The surface this nanobody covers on an archaeal dihydroneopterin aldolase is made of two helical stretches, a short strand and nearby loops. It offers both hydrophobic side chains to pack against and backbone groups that can form hydrogen bonds.

The target sequence: MIDPARKYFHCTDRERAIFESGIKLGAIFHQYTGVPINESNREDIERTIEKSVMLQPFVKSVSVSINIDGHGNTSFRYMSLSGDMLDVRLTIKYKDQEVNARMQYMQDLDYPLMYLEE

The starting nanobody: QVQLVETGGGLVQAGGSLRLSCVASGGTSRSKFTGWFRQAPGKERDFVAGIIVPVDFTYYQDSVKGRFTISRDNAKNTVYLQMNSLKPEDTAVYYCKANVLLLSSPPGPIEVWGRGTLVTVSS

The predicted pose of the binder on its target:
């Protein structure tokens, strides 16, 4: 594993993996909200985000699911992707440590929560 | 502040071509999305074409597929819309949009729109 920034981190390998997972989820949230989306391009946009995130260091896997329910629209109407539409599962591998994280809208919190998953 | 300026609009005969440019200035965009929208007289503003970076995924409204091409020149902070085989129904004001990431709290994208450029396609 190539990690030229290792000397700047004063943490365990697990702490580093957790830190990286938070950075990736935050980046996904902030870089893709506002993208025009409808049912006709939803899957293409899901795959596009996945491909882009897989280019980042320490990403073992990512799954993006976008929920646009409540919009009875066709390819003629577009909405802006918002954080409450995103369901992202992310696996970070740093050395021997694997961390699973998720971004998911939680109805009871009214919030797209980013958290660690077992 | 990030500003978007569209150029390249004008009057063209049906079947002709135009190339629109959207130049970003006033900061470095960290947006993953830039796109074109248009508003015909009496209509709502409609999505035309978009590009998502860095993999350069492009997608288009069905009515322009095969005729319009979106592309970018990152060195010039410019996104282009090449419009071929133009039809009178393509007549509209064309707007460029980018989502700009604010580094304030709370962080998040702000939609930035250009002022638009008029494209008129005559029969």
């Amino acid at each position: 594993m190539i990690d030229p920034a290792r000397k700047y981190f004063h943490c365990t390998d697990r702490e580093r993996a957790i830190f990286e997972s938070g950075i990736k989820l935050g980046a996904i949230f902030h870089q893709y909200t506002g993208v025009p989306i409808n049912e006709s391009n939803r899957e293409d946009i899901e795959r596009t985000i996945e491909k882009s995130v897989m280019l980042q260091p320490f990403v073992k896997s990512v799954s993006v699911s976008i929920n646009i329910d409540g919009h009875g629209n066709t390819s003629f109407r577009y909405m802006s992707l918002s954080g409450d539409m995103l369901d992202v599962r992310l696996t970070i591998k740093y050395k021997d440590q694997e961390v699973n994280a998720r971004m998911q809208y939680m109805q009871d919190l009214d919030y797209p929560l980013m958290y660690l998953e077992e | 502040q990030v500003q978007l300026v569209e150029t390249g609009g004008g009057l063209v005969q049906a079947g002709g071509s135009l190339r629109l440019s959207c130049v970003a200035s006033g900061g470095t965009s960290r947006s993953k999305f830039t796109g074109w929208f248009r508003q015909a007289p009496g209509k709502e503003r409609d999505f035309v074409a978009g590009i998502i970076v860095p993999v350069d995924f492009t997608y288009y409204q069905d009515s322009v597929k095969g005729r319009f091409t979106i592309s970018r020149d990152n060195a010039k902070n410019t996104v282009y819309l090449q419009m071929n085989s133009l039809k009178p129904e393509d007549t509209a004001v064309y707007y460029c949009k980018a989502n700009v990431l604010l580094l304030s709290s709370p962080p998040g994208p702000i939609e930035v729109w250009g002022r638009g450029t008029l494209v008129t396609v005559s029969s």

All structures and binding effects here are computed, not measured. Numbering is sequential along each chain, with no antibody scheme applied. Each design adds a mutation to the incumbent, the best design so far, and the mutation is carried forward only if that design takes over.

F to Y at position 33 of the binder: predicted binding is down against the starting design. In CDR1, F33 packs on the target's V35 and P36, but with tyrosine the model cannot place the binder reliably. The added hydroxyl may be hard to accommodate against these nonpolar side chains.

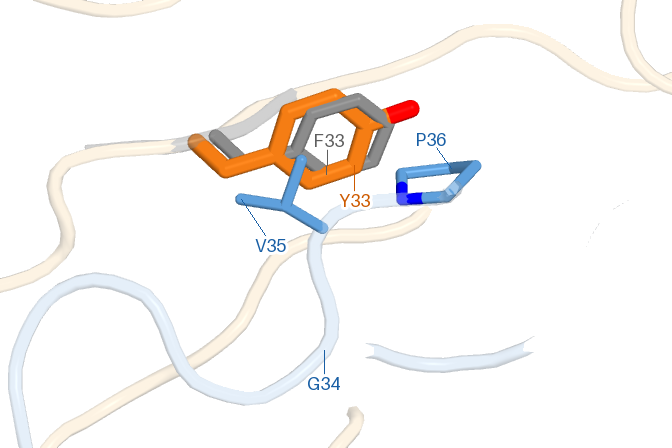
F to Y at position 33 beside target G34, V35 and P36, with the old side chain gray, the new one orange and target residues blue. In every panel, a dashed line is a polar contact in that particular model; only those that persist from model to model count as bonds in the text.

With N to L at position 99, affinity is expected to increase. This CDR3 asparagine hydrogen-bonds to the backbone of target T33 and G34 and packs on G34. Leucine gives up those bonds but packs on both G34 and V35, which suggests that nonpolar contact is worth more here. This design becomes the incumbent.

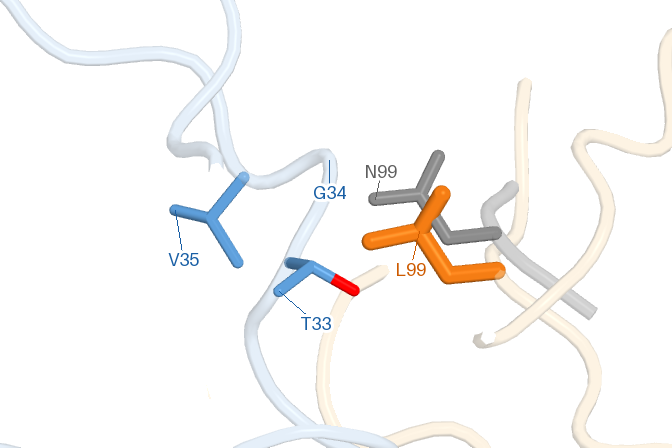
N to L at position 99, with target T33, G34 and V35.

Relative to the incumbent, the design with P to V at position 54 is predicted to bind worse. The CDR2 proline only grazes target S52 and L55, whereas valine packs on Q31 and Y32 in a shifted pose. The binder's K32 gains hydrogen bonds to target H30 and T33, but packing is lost between binder K32, I52 and V55 and target Y32, T48 and K51, respectively. In this design, the losses seem to outweigh the gains.

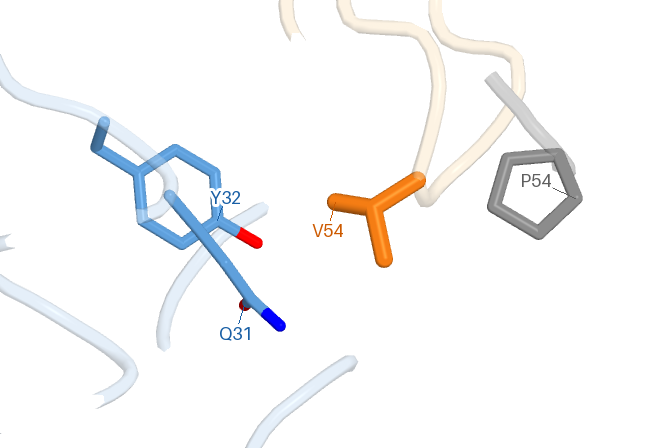
P to V at position 54, with target Q31 and Y32 and the old binder laid onto the new pose.

In CDR1, F to L at position 33 is predicted to weaken binding greatly. No dependable pose emerges to replace the one with phenylalanine on target V35 and P36. Leucine is also hydrophobic, so the ring's size and flat shape probably matter.

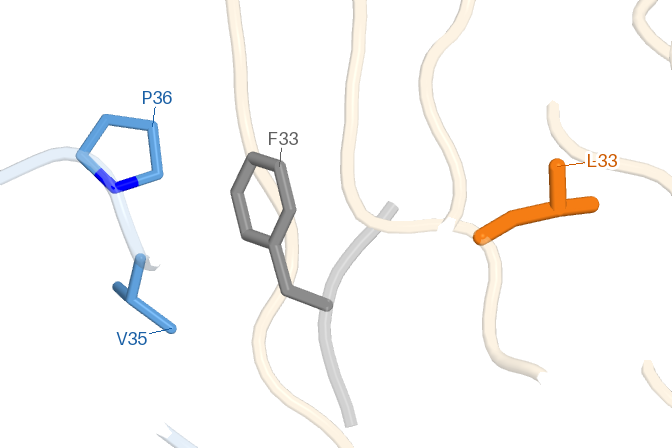
F to L at position 33 on the earlier pose, with target V35 and P36.

Swap P to N at position 109 and the nanobody ends up a stronger predicted binder. The CDR3 proline packs on target H30 and T33, while asparagine hydrogen-bonds to the backbone of H30, Q31 and T33. Its amide can both donate and accept, which plausibly suits this stretch of backbone. The binder's P107 also bonds to and packs on target H30, and binder I52 reaches target I45. The incumbent now carries L99 and N109.

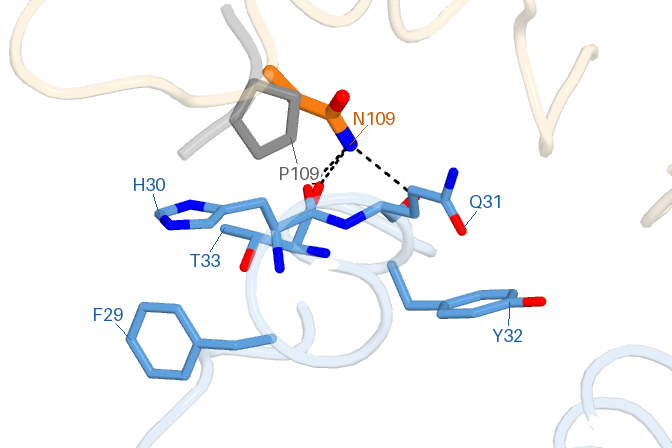
P to N at position 109, with target F29 through T33.

Against the target, the variant with I to F at position 52 performs far worse than the incumbent in the model. In CDR2, I52 packs on I45 and T48 of a target helix. Phenylalanine yields no credible pose, perhaps because its ring is too bulky for the space.

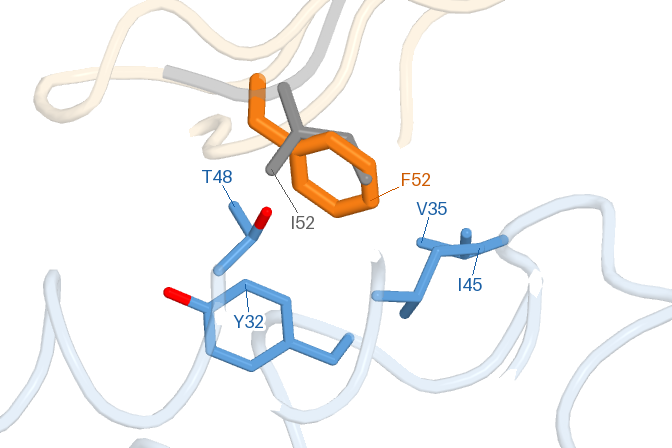
I to F at position 52, with target Y32, V35, I45 and T48.

E to Y at position 111: computed binding falls sharply. This CDR3 glutamate has no lasting target contact, while tyrosine hydrogen-bonds to the backbone of target G34 and V35 and packs on G34. Binder N109 gains packing on target H30 but loses its bond to Q31, and binder I52 loses target I45. New contacts can come at the expense of old ones, though these losses do not clearly explain so large a drop.

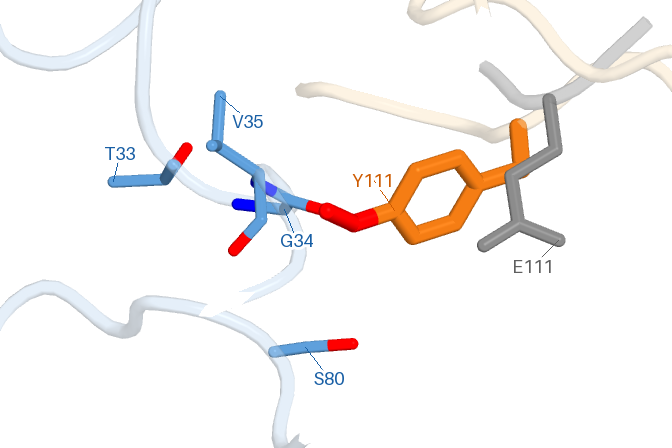
E to Y at position 111, with target T33, G34, V35 and S80.

If L goes back to N at position 99, affinity is expected to decrease. Asparagine keeps the packing on target G34, but loses V35 and does not recover its original hydrogen bonds. Binder I52 gains target Y32 and V35, and binder K97 bonds to target S80. However, binder F33 leaves target V35 and P36, and binder Y59 leaves target Y78. Leucine is thus favored in both backgrounds.

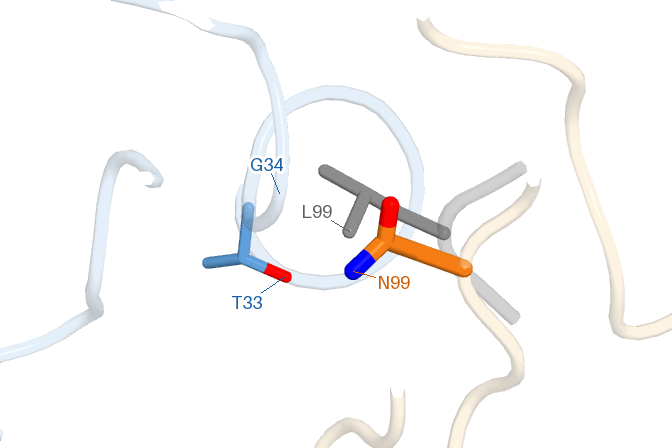
L to N at position 99, with target T33 and G34 and the old binder laid onto the new pose.

Compared with the incumbent, the design with V to I at position 100 is predicted to bind far worse. This CDR3 valine makes no consistent contact with the target, yet one extra carbon leaves the pose uncertain. The contacts do not explain this, although the loop's shape may be disturbed.

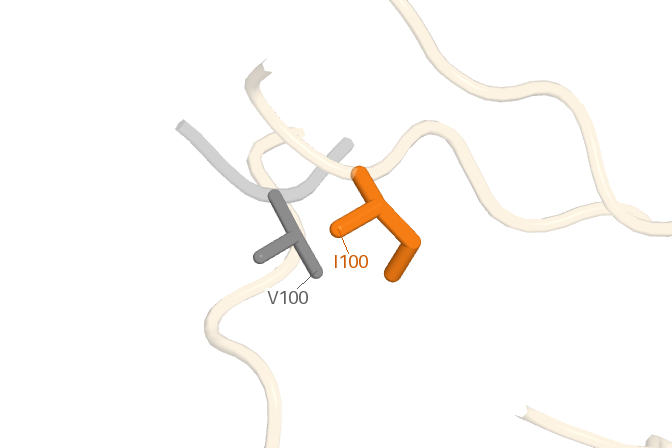
V to I at position 100, with no target residue near enough to draw.

In CDR2, I to T at position 52 is expected to weaken binding severely. Threonine is branched like isoleucine but smaller and polar, so it is probably a poor partner for target I45 and T48. The model settles on no clear pose.

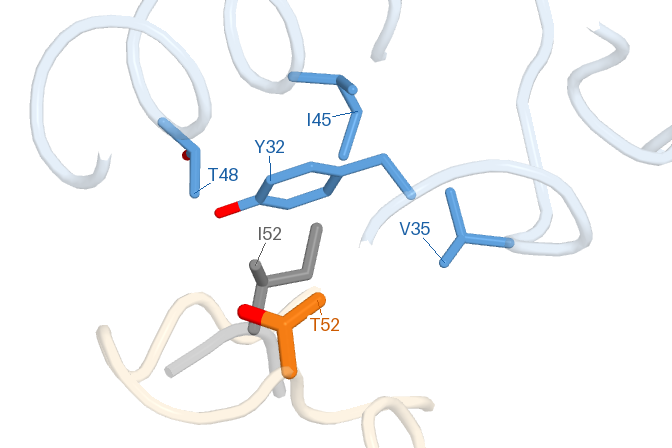
I to T at position 52, with target Y32, V35, I45 and T48.

Swap N to V at position 109 and the nanobody ends up a weaker predicted binder. The hydrogen bonds to the backbone of target H30, Q31 and T33 disappear, and valine only brushes H30 and T33. Like proline, it has no polar side-chain group, which supports the idea that asparagine's amide is what helps.

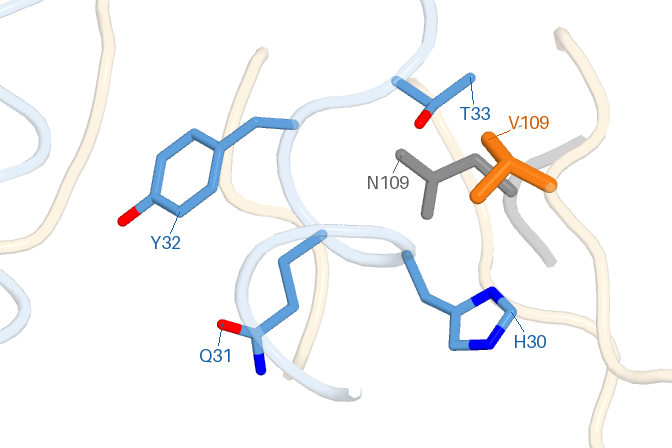
N to V at position 109, with target H30 through T33.

The variant with F to W at position 57 performs worse than the incumbent in the model. This CDR2 phenylalanine packs on target D44 and T48, and tryptophan adds I45. Meanwhile, binder I52 loses that same I45 and binder Y59 loses target Y78, so the larger ring may be crowding its neighbors.

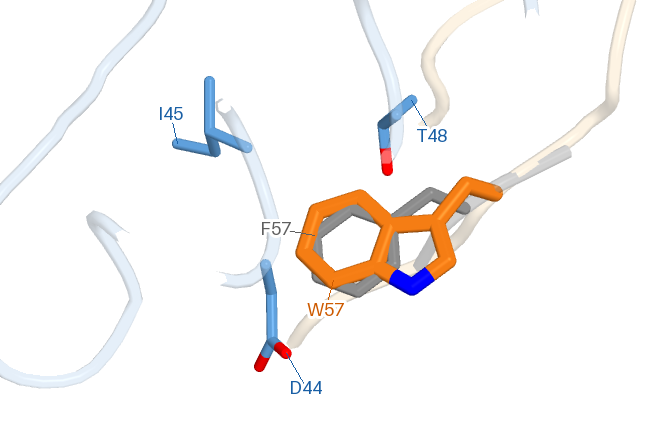
F to W at position 57, with target D44, I45 and T48.

L to P at position 99: predicted binding is far down. Leucine's packing on target G34 and V35 gives way to an uncertain pose. Proline lacks leucine's reach and restricts the backbone, which may distort CDR3.

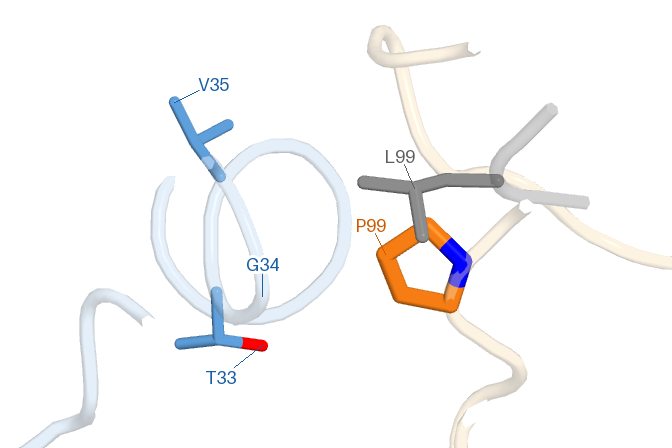
L to P at position 99, with target T33, G34 and V35.

With F to P at position 33, affinity is expected to drop steeply. The binder can no longer be placed with confidence. Proline removes the aromatic ring that rests on target V35 and P36, and may also bend CDR1.

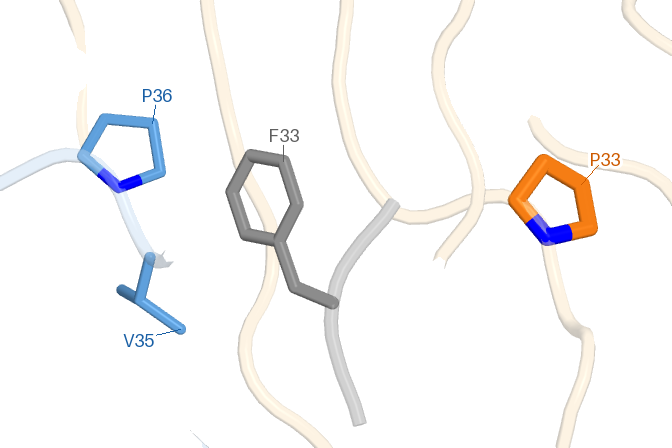
F to P at position 33 on the earlier pose, with target V35 and P36.

Relative to the incumbent, the design with Y to F at position 59 is predicted to bind far worse. This CDR2 tyrosine hydrogen-bonds to the backbone of target P36 and packs on N41, I45 and Y78. Phenylalanine only packs, on P36 and I45. Binder I52 also loses target I45, and binder N109 its bond to target Q31. Since only a hydroxyl is removed, its bond likely helps seat the whole interface.

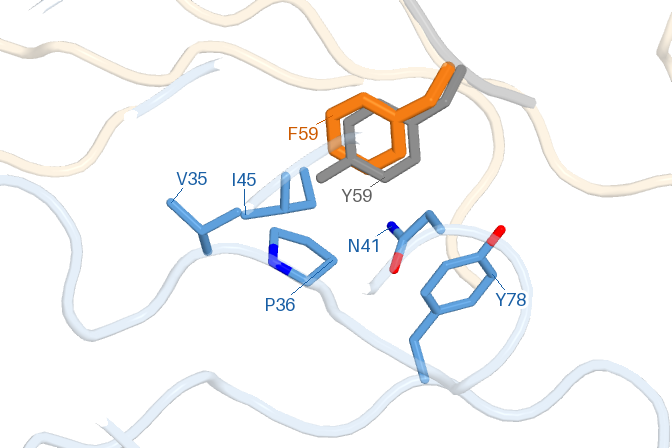
Y to F at position 59, with target V35, P36, N41, I45 and Y78.

In CDR1, F to Q at position 33 is predicted to weaken binding greatly. A flexible, polar side chain replaces the ring on target V35 and P36, and no trustworthy pose results. Together with tyrosine, leucine and proline, this points to a need for a flat, wholly nonpolar ring.

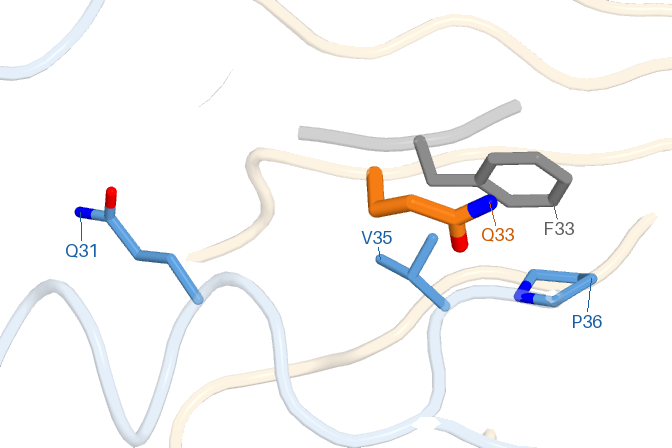
F to Q at position 33, with target Q31, V35 and P36.

Swap I to N at position 52 and the nanobody ends up a much weaker predicted binder. A polar amide replaces the hydrocarbon against target I45 and T48, and the pose is again unresolved. With phenylalanine and threonine also disfavored, the site seems to select for both size and hydrophobicity.

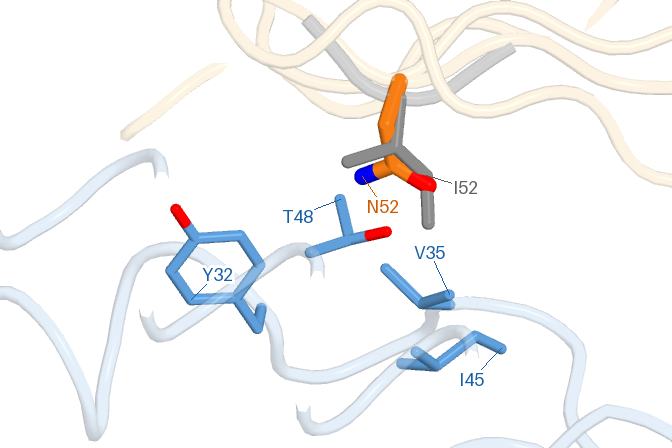
I to N at position 52 on the earlier pose, with target Y32, V35, I45 and T48.

The variant with P to V at position 54, now alongside N109, performs better than the incumbent in the model. Valine again trades proline's faint contact with target S52 and L55 for packing on Q31 and Y32. Binder K32 bonds to the backbone of target H30 and T33, and framework F37 gains target Y78, while binder K32, I52 and V55 lose the same packing as before. Only position 109 differs from the earlier attempt, so valine's benefit appears to depend on it, though the contacts do not show clearly why. This design takes over.

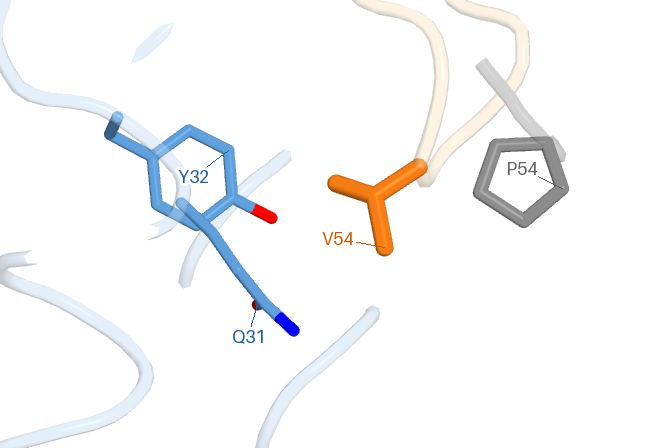
P to V at position 54, with target Q31 and Y32 and the old binder laid onto the new pose.

The best design overall carries V54, L99 and N109, and is predicted to bind far better than the start: QVQLVETGGGLVQAGGSLRLSCVASGGTSRSKFTGWFRQAPGKERDFVAGIIVVVDFTYYQDSVKGRFTISRDNAKNTVYLQMNSLKPEDTAVYYCKALVLLLSSPPGNIEVWGRGTLVTVSS

Its modelled interface is only moderately certain. It includes a salt bridge from framework D46 to target R77, but N109's hydrogen bonds no longer feature among its main contacts.

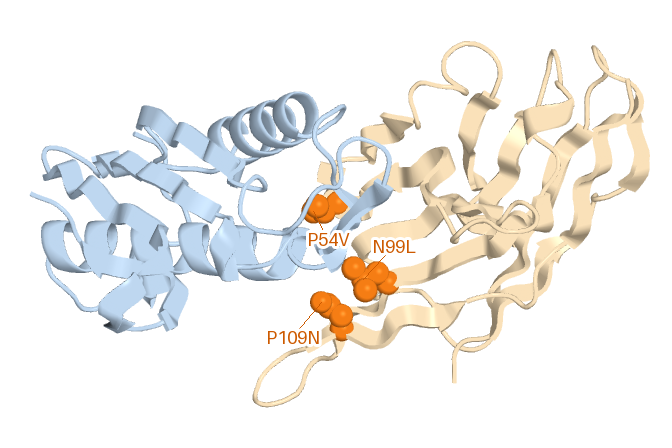
The whole final complex, with the target pale blue, the binder pale orange and changed side chains as orange spheres.

The predictions favor a hydrophobic cover over the target's G34 to P36 strand, with phenylalanine at binder position 33 and leucine at 99, flanked by framework F37 and F47 on target P36 and Y78. Toward the helix bearing target D44, I45 and T48, they favor isoleucine at 52 and phenylalanine at 57. Polar groups do well where they meet target backbone: the hydroxyl of binder Y59 at P36, and asparagine at 109 near H30 to T33. Valine at 54 is favored only with that asparagine present. The predictions argue against larger rings at 52 and 57, polar side chains at 33 and 52, proline at 33 and 99, and extra bulk at 100 and 111, even where it adds contacts.